# Designing a nanobody against a four-helix bundle copper-binding protein

The target was a four-helix bundle copper-binding protein from a Euryarchaeota archaeon, and the sequence used may represent one domain of it.

Target sequence: MNEAQRTDRENLIDRCIQDCRICHSVCVATLSHCLRMGGEHADERHIIALQDCADLCKLSEDALIRSSDMMERICRLCGDVCISCAESCESFKDDRSMALCAETCRTCADSCRKLSRASEAYGSRLTSFS

The binder was a nanobody of 116 residues, with three variable loops (CDR1, CDR2 and CDR3) carried on a framework.

Starting design: QVQLQESGGGLVQAGGSLRLSCVASGRTDATDNMVWFRQAPGKERKFVAAIILGVTRYAESVKGRFTISRDNAKNTVHLQMNSLKPEDTAVYYCHSIDLSGGLFYWGKGTQVTVSS

A model of the two together, with the target as the first chain:
């Protein structure tokens, strides 16, 4: 049957778990690819963005699976990190692996954003420090 | 080590169908994580469809019209393209991702041309 028979929130959690698992794996694989390529691919800022995204996606997946009270806050940060990583990957216009990583990160960010509550209002408070 | 060969492209009228195949050689797990991208002349590559870690995904522009599937016995991934539109005209590429080694492979592409 379709997902309409479960709560919308339960479906969002399941989708976010899937997306975080995939994003973690793709970011780790992409980090290895970038180190192997060298040059601009191995730029410190780009490598850190990939590592941060991989770490937050794994943390988010685990928190969602255990229904942590922190899961929404963790996913909100994960969404921000995934967007930063996607932007970093998109700067490589001729690399198909970067295009895949960027798409994967944006999909994960979208799921994380939908799950986290009132991210726009909370984001307004957070942007006062950046 | 892994080689990918796309096939099944061609010229088709709008509303028609094509079935693309991507045959992998070199490793039996090469079709575990597969992605289709497309690129029209002078345009950026665009995501089309993927199977990654057992999950299928589709770009919004093709959802409901395209179906990705995998035939493990033949080490092949297919993209069934129905209700084709002129904007689907592009070279279609398959990618394979070896998540265990961080290795990415891609094919040479197959041309799809949809006439109005």

Residues are numbered sequentially along each chain, not by an antibody scheme. The site was mostly helical and comprised two stretches of the target, roughly Arg15 to Arg36 and Arg96 to Thr107. It mixed nonpolar residues such as Ile22, Val26, Ala29 and Leu100 with polar and charged ones.

Every structure and effect described here comes from computation rather than measurement. In each trial a script made substitutions in the incumbent, the best design up to that point.

## 1. Gly101 to Glu and Gly102 to Ser

Both CDR3 glycines hydrogen-bonded through their backbones to the target's Arg36. The variant showed better predicted binding and became the incumbent.

Both backbone bonds survived, and Ser102 added packing against the target's Ala29. Glycine is unusually flexible, so replacing it may have steadied the loop. Glu101 also suited the nearby arginine in charge, although no salt bridge appeared. Neither substitution could be credited alone.

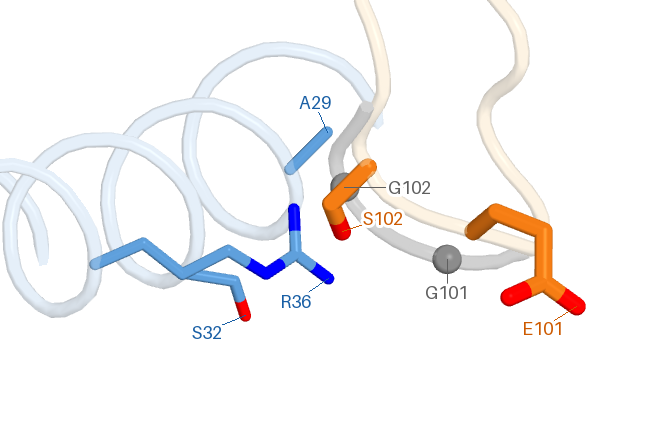
Gly101 to Glu and Gly102 to Ser near the target's Ala29, Ser32 and Arg36, with old side chains gray, new ones orange and target residues blue. Each close-up shows one of several predicted models, with close polar atoms joined by dashes; only those that persist from model to model count as bonds in the text.

## 2. Val55 to Leu and Phe104 to Tyr

Val55 in CDR2 lay against the target's Gln18 and Ile22, while Phe104 in CDR3 rested on its Ala29, His33 and Ser97. With these substitutions in place, the target was predicted to be engaged far worse than by the incumbent, which was retained.

Leu55 kept the valine's partners. Tyr104 formed hydrogen bonds to the target's Thr30, including its backbone, but lost Ala29. A hydroxyl must shed water to enter an interface, and the new bonds may not have repaid that cost and the lost packing. The leucine could also have contributed.

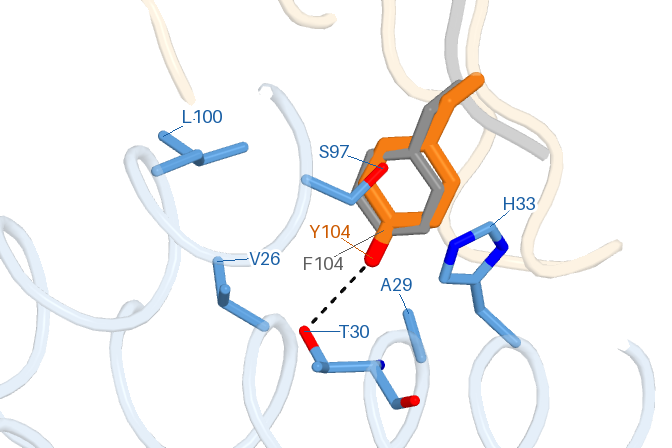
Phe104 to Tyr among the target's Ala29, Thr30, His33 and Ser97.

## 3. Glu101 to Leu and Phe104 to Tyr

In CDR3, Glu101 made a backbone hydrogen bond to the target's Arg36, and Phe104 touched its Ala29, His33 and Ser97. The variant's affinity was estimated to be lower than the incumbent's, and it was set aside.

Leu101 only grazed Arg36, and the backbone bond was gone. Tyr104 again traded packing on Ala29 for a hydrogen bond to the target's Thr30. Its recurrence in two losing pairs cast suspicion on the tyrosine without isolating its effect.

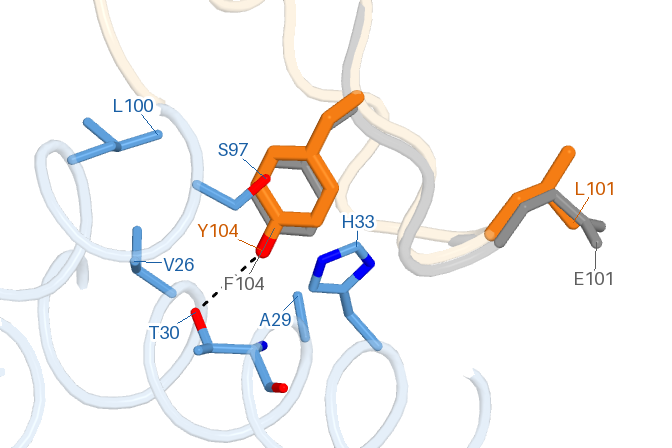
Phe104 to Tyr and Glu101 to Leu, with the target's Ala29, Thr30, His33 and Ser97.

## 4. Arg57 to Lys and Leu103 to Ala

Arg57 in CDR2 packed against and hydrogen-bonded to the target's Thr107. Leu103 in CDR3 made only glancing contact with the target's Arg36. With both substitutions in place, modelled binding was weaker than for the incumbent, so neither was kept.

Lys57 left Thr107 and formed a salt bridge with the target's Asp19, while Ala103 remained marginal. Elsewhere, Glu101 lost its bond to Arg36 and Phe104 lost contact with the target's Ala29. These losses suggested a shift in CDR3 that the salt bridge did not offset.

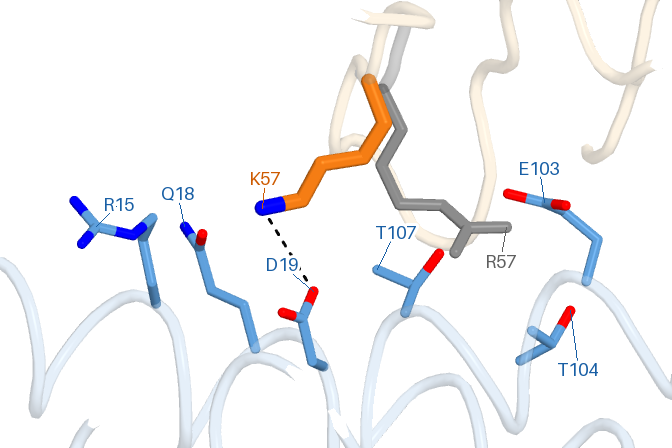
Arg57 to Lys near the target's Arg15, Gln18, Asp19 and Thr107.

## 5. Val35 to Trp and Leu99 to Phe

Val35 in CDR1 touched the target's Leu100, and Leu99 in CDR3 touched its Ser25. The computed comparison with the incumbent was positive for binding, and both substitutions were carried forward.

Trp35 bridged the target's Val26 and Leu100, and Phe99 spread across its Ser25, Val26 and Ala29. The binder's Ile97 also reached Val26, and Arg57 gained a hydrogen bond to the target's Gln18, although framework Tyr93 lost contact with the target's Arg96. Small side chains on a helix leave room for an incoming ring, so the two aromatics probably covered this largely nonpolar patch more fully.

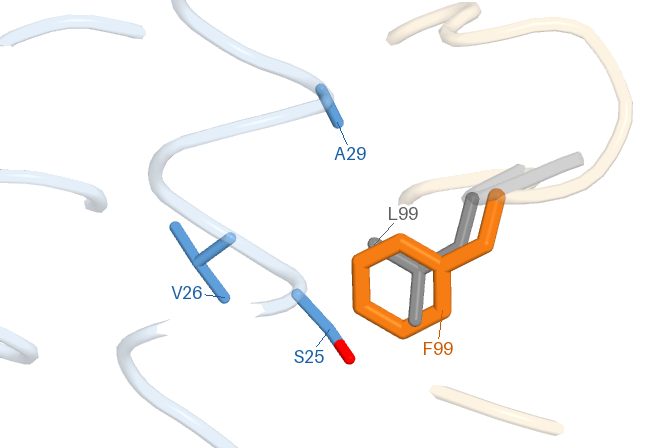
Leu99 to Phe beside the target's Ser25, Val26 and Ala29.

## 6. Phe99 to Trp and Phe104 to Tyr

In CDR3, Phe99 covered the target's Ser25, Val26 and Ala29, and Phe104 now touched its Ala29, Thr30, His33 and Ser97. The variant showed far poorer predicted binding, and the incumbent stood.

The complex could not be modelled with confidence, so no new contacts could be read. Both rings had bordered Ala29, and enlarging them together may have crowded that part of the helix.

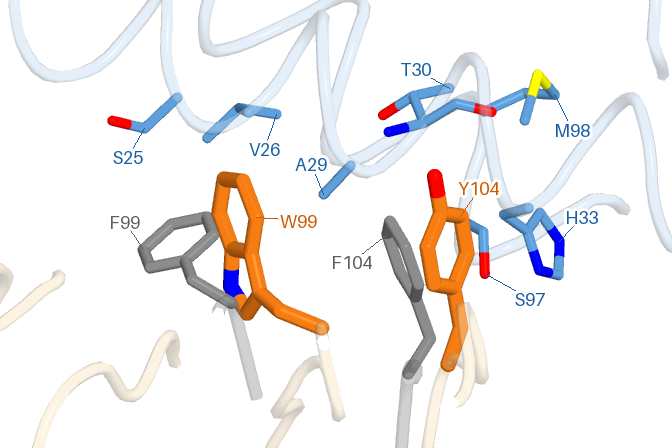
Phe99 to Trp and Phe104 to Tyr, overlaid on the earlier pose, with the target's Ser25, Val26, Ala29, Thr30 and His33.

## 7. Ser102 to Met and Leu103 to Tyr

In CDR3, Ser102 touched the target's Ala29 and made a backbone bond to its Arg36, which Leu103 merely brushed. With these substitutions in place, the target was engaged far worse in the model than by the incumbent, and the pair was dropped.

Locally, contacts increased. Met102 kept the serine's interactions and added the target's Val28 and Ser32, Tyr103 lay against Arg36, and Phe104 reached the target's Leu100. In CDR2, however, Val55 lost the target's Gln18 and Ile22, and Arg57 lost its bond to Gln18. Extra bulk at one end of the interface may have tilted the nanobody away from the other.

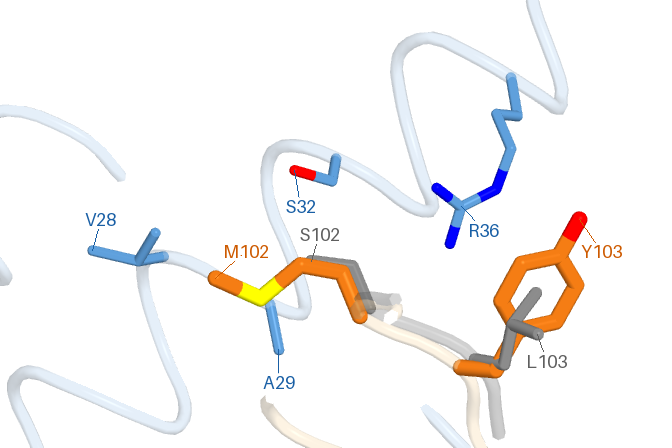
Ser102 to Met and Leu103 to Tyr near the target's Val28, Ala29, Ser32 and Arg36.

## 8. Leu103 to Asn and Phe104 to Leu

Leu103 lay at the fringe of the target's Arg36, whereas its CDR3 neighbor Phe104 sat among the target's Ala29, Thr30, His33 and Ser97. The variant's affinity was estimated to be far below the incumbent's, and it was discarded.

No reliable pose emerged. Leucine is hydrophobic but lacks the broad, flat face of phenylalanine, so it may have underfilled that space. Asn103 might also have altered the loop.

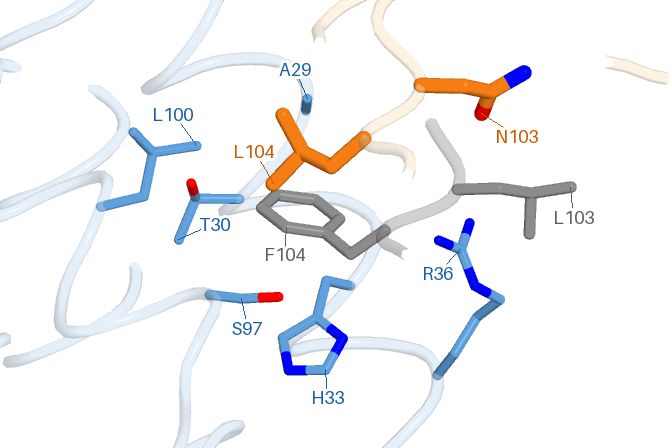
Phe104 to Leu and Leu103 to Asn, with the target's Ala29, Thr30, His33, Arg36 and Ser97.

## 9. Ser102 to Asp and Phe104 to Leu

Both CDR3 residues touched the target's Ala29. Ser102 also bonded to its Arg36, and Phe104 extended to its Thr30, His33 and Ser97. With both replaced, predicted binding was far weaker than for the incumbent, which remained.

The nanobody's placement was again uncertain. Aspartate might seem a natural partner for Arg36, but the serine had bonded through its backbone, and a charge against nonpolar Ala29 could be costly. Removing the ring at 104 was an equally plausible cause.

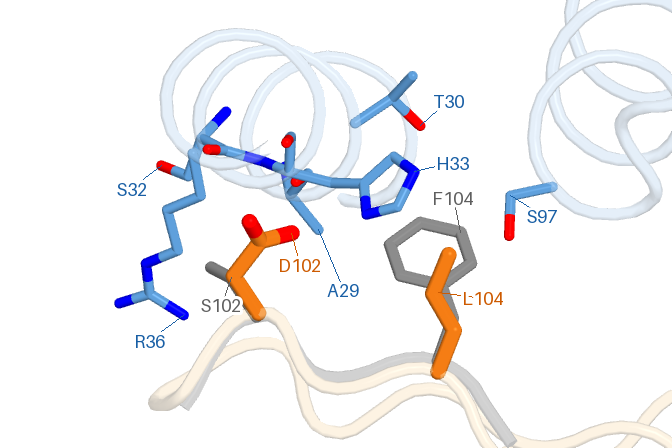
Phe104 to Leu and Ser102 to Asp near the target's Ala29, Ser32, His33 and Arg36.

## 10. Phe99 to Tyr and Phe104 to Leu

These CDR3 rings flanked the target's Ala29, with Phe99 toward its Ser25 and Val26 and Phe104 toward its Thr30, His33 and Ser97. Against the incumbent, the computed outcome was strongly negative for binding, and neither substitution was adopted.

The model gave no trustworthy arrangement of the chains. Leu104 had now accompanied three different substitutions with the same result, making it the likeliest common cause, though Tyr99 was not thereby cleared.

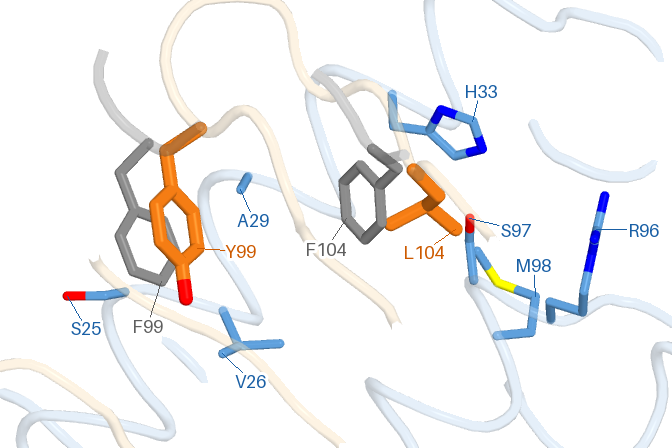
Phe104 to Leu and Phe99 to Tyr, overlaid on the earlier pose, with the target's Ser25, Val26, Ala29, His33 and Ser97.

## 11. Arg57 to Leu and Phe99 to Ser

By now Arg57 in CDR2 formed a salt bridge with the target's Asp19, hydrogen-bonded to its Gln18 and lay against its Arg15 despite their like charges. Phe99 in CDR3 covered the target's Ser25, Val26 and Ala29. The variant showed far poorer modelled binding and was not pursued.

No dependable pose was found. Leucine cannot reproduce arginine's polar bonds, and serine offers little nonpolar surface, so two separate anchors were probably weakened at once.

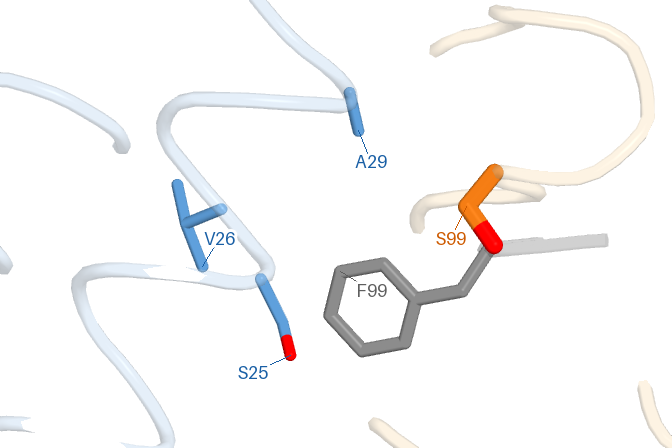
Phe99 to Ser, overlaid on the earlier pose, beside the target's Ser25, Val26 and Ala29.

## 12. Trp35 to Phe and Ile97 to Tyr

Trp35 in CDR1 and Ile97 in CDR3 both pressed against the target's Val26 and Leu100. With these substitutions in place, the target was expected to be engaged far worse than by the incumbent, which was kept.

The binding geometry was too uncertain to interpret. Shrinking one side chain evidently did not compensate for enlarging the other, perhaps because this nonpolar center depended on shape or poorly accommodated a hydroxyl.

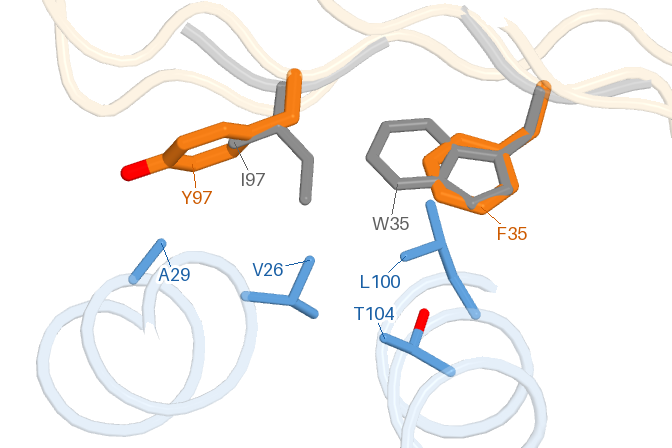
Ile97 to Tyr and Trp35 to Phe, overlaid on the earlier pose, with the target's Val26, Ala29 and Leu100.

## 13. Ile52 to Thr and Phe104 to Trp

Ile52 in CDR2 touched the target's Ile22, and Phe104 in CDR3 touched its Ala29, Thr30, His33 and Ser97. The variant's estimated affinity was lower than the incumbent's, so the incumbent stayed.

Thr52 still reached Ile22, as Phe99 now did, and Trp104 exchanged His33 for the target's Leu100. Meanwhile Val55 lost Ile22, Ser102 lost Ala29, and Arg57 lost its bond to the target's Gln18. The larger ring may have shifted the binder, and the more polar threonine may have suited Ile22 less well.

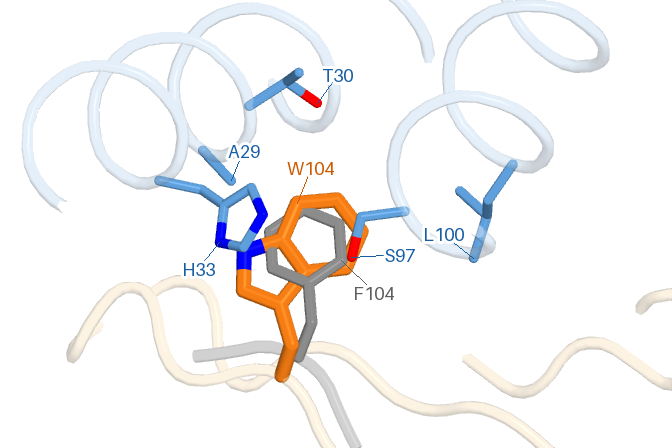
Phe104 to Trp among the target's Ala29, Thr30, His33, Ser97 and Leu100.

## 14. Leu53 to Trp and His95 to Gln

Leu53 in CDR2 lay against the target's Arg21 and Ile22, and His95 in CDR3 against its Arg96. With both substitutions in place, predicted binding was stronger, and the variant became the incumbent.

Trp53 kept Ile22 and exchanged Arg21 for the target's Ser25. Gln95 hydrogen-bonded to the backbone of Arg96, and the binder's Arg57 added packing on the target's Thr107. A broad ring along the helix and a well-placed amide could each have helped, but their effects were not separated.

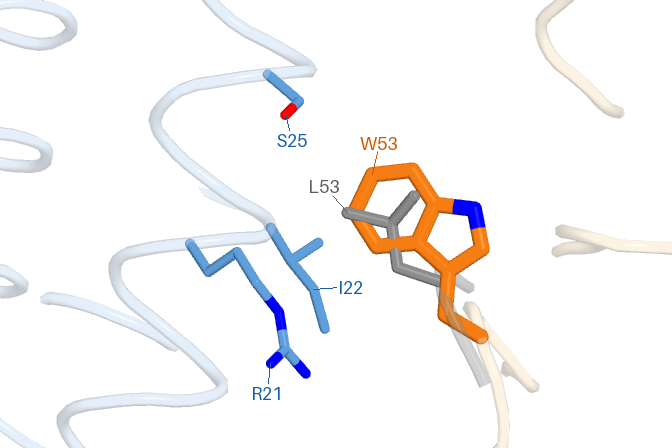
Leu53 to Trp beside the target's Arg21, Ile22 and Ser25.

## 15. Phe99 to Tyr and Ser102 to Leu

In CDR3, Phe99 covered the target's Ser25, Val26 and Ala29, while Ser102 touched Ala29 and made a backbone bond to the target's Arg36. The computed comparison was strongly negative for binding, and the incumbent was unchanged.

The variant could not be placed confidently on the target. Like Met and Asp before it, Leu is larger than serine, suggesting limited room at 102. Tyr99 had also appeared in an earlier losing pair, so the cause remained ambiguous.

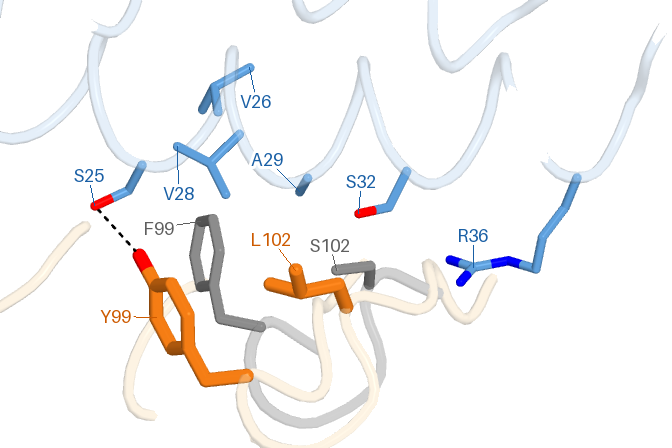
Ser102 to Leu and Phe99 to Tyr, overlaid on the earlier pose, with the target's Ser25, Val26, Ala29, Ser32 and Arg36.

## What this target wants from a binder

The best design came from trial 14 and carried Trp35, Trp53, Gln95, Phe99, Glu101 and Ser102. Its interface was confidently modelled, and its predicted binding was far better than the starting design's.

Final design: QVQLQESGGGLVQAGGSLRLSCVASGRTDATDNMWWFRQAPGKERKFVAAIIWGVTRYAESVKGRFTISRDNAKNTVHLQMNSLKPEDTAVYYCQSIDFSESLFYWGKGTQVTVSS

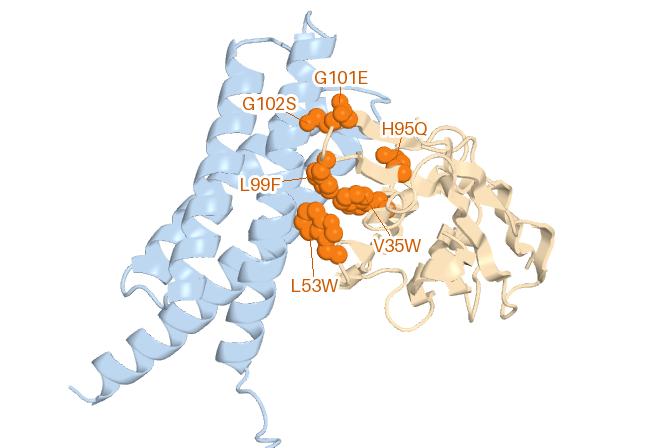
The final complex, with the target pale blue, the binder pale orange and the side chains that differ from the start shown as orange spheres.

Because substitutions came in pairs, preferences at single positions remained inferences. The predictions favored a closely fitted nonpolar center: Trp35 and Ile97 over the target's Val26 and Leu100, Phe99 over its Ser25, Val26 and Ala29, and Phe104 among its Ala29, Thr30, His33 and Ser97. In CDR2, they favored hydrophobic Ile52, Trp53 and Val55 around the target's Ile22. Framework Phe37, Phe47 and Trp106 supplied further packing on the target's second stretch throughout the ranks of start and final design, though they were never varied.

At the edges, the predictions favored polar anchors: Arg57 toward the target's Gln18 and Asp19, Gln95 toward the backbone of its Arg96, and Glu101 with a small Ser102, both bonding through their backbones to its Arg36.

They argued against replacing Phe104 with Tyr, Leu or Trp, replacing Phe99 with Tyr, Trp or Ser, enlarging Ser102, or exchanging Arg57 or Leu103 for the residues tried. An added hydrogen bond, salt bridge or bulky side chain was not enough when it came with lost contacts elsewhere, so the predictions favored substitutions that kept both ends of the interface seated.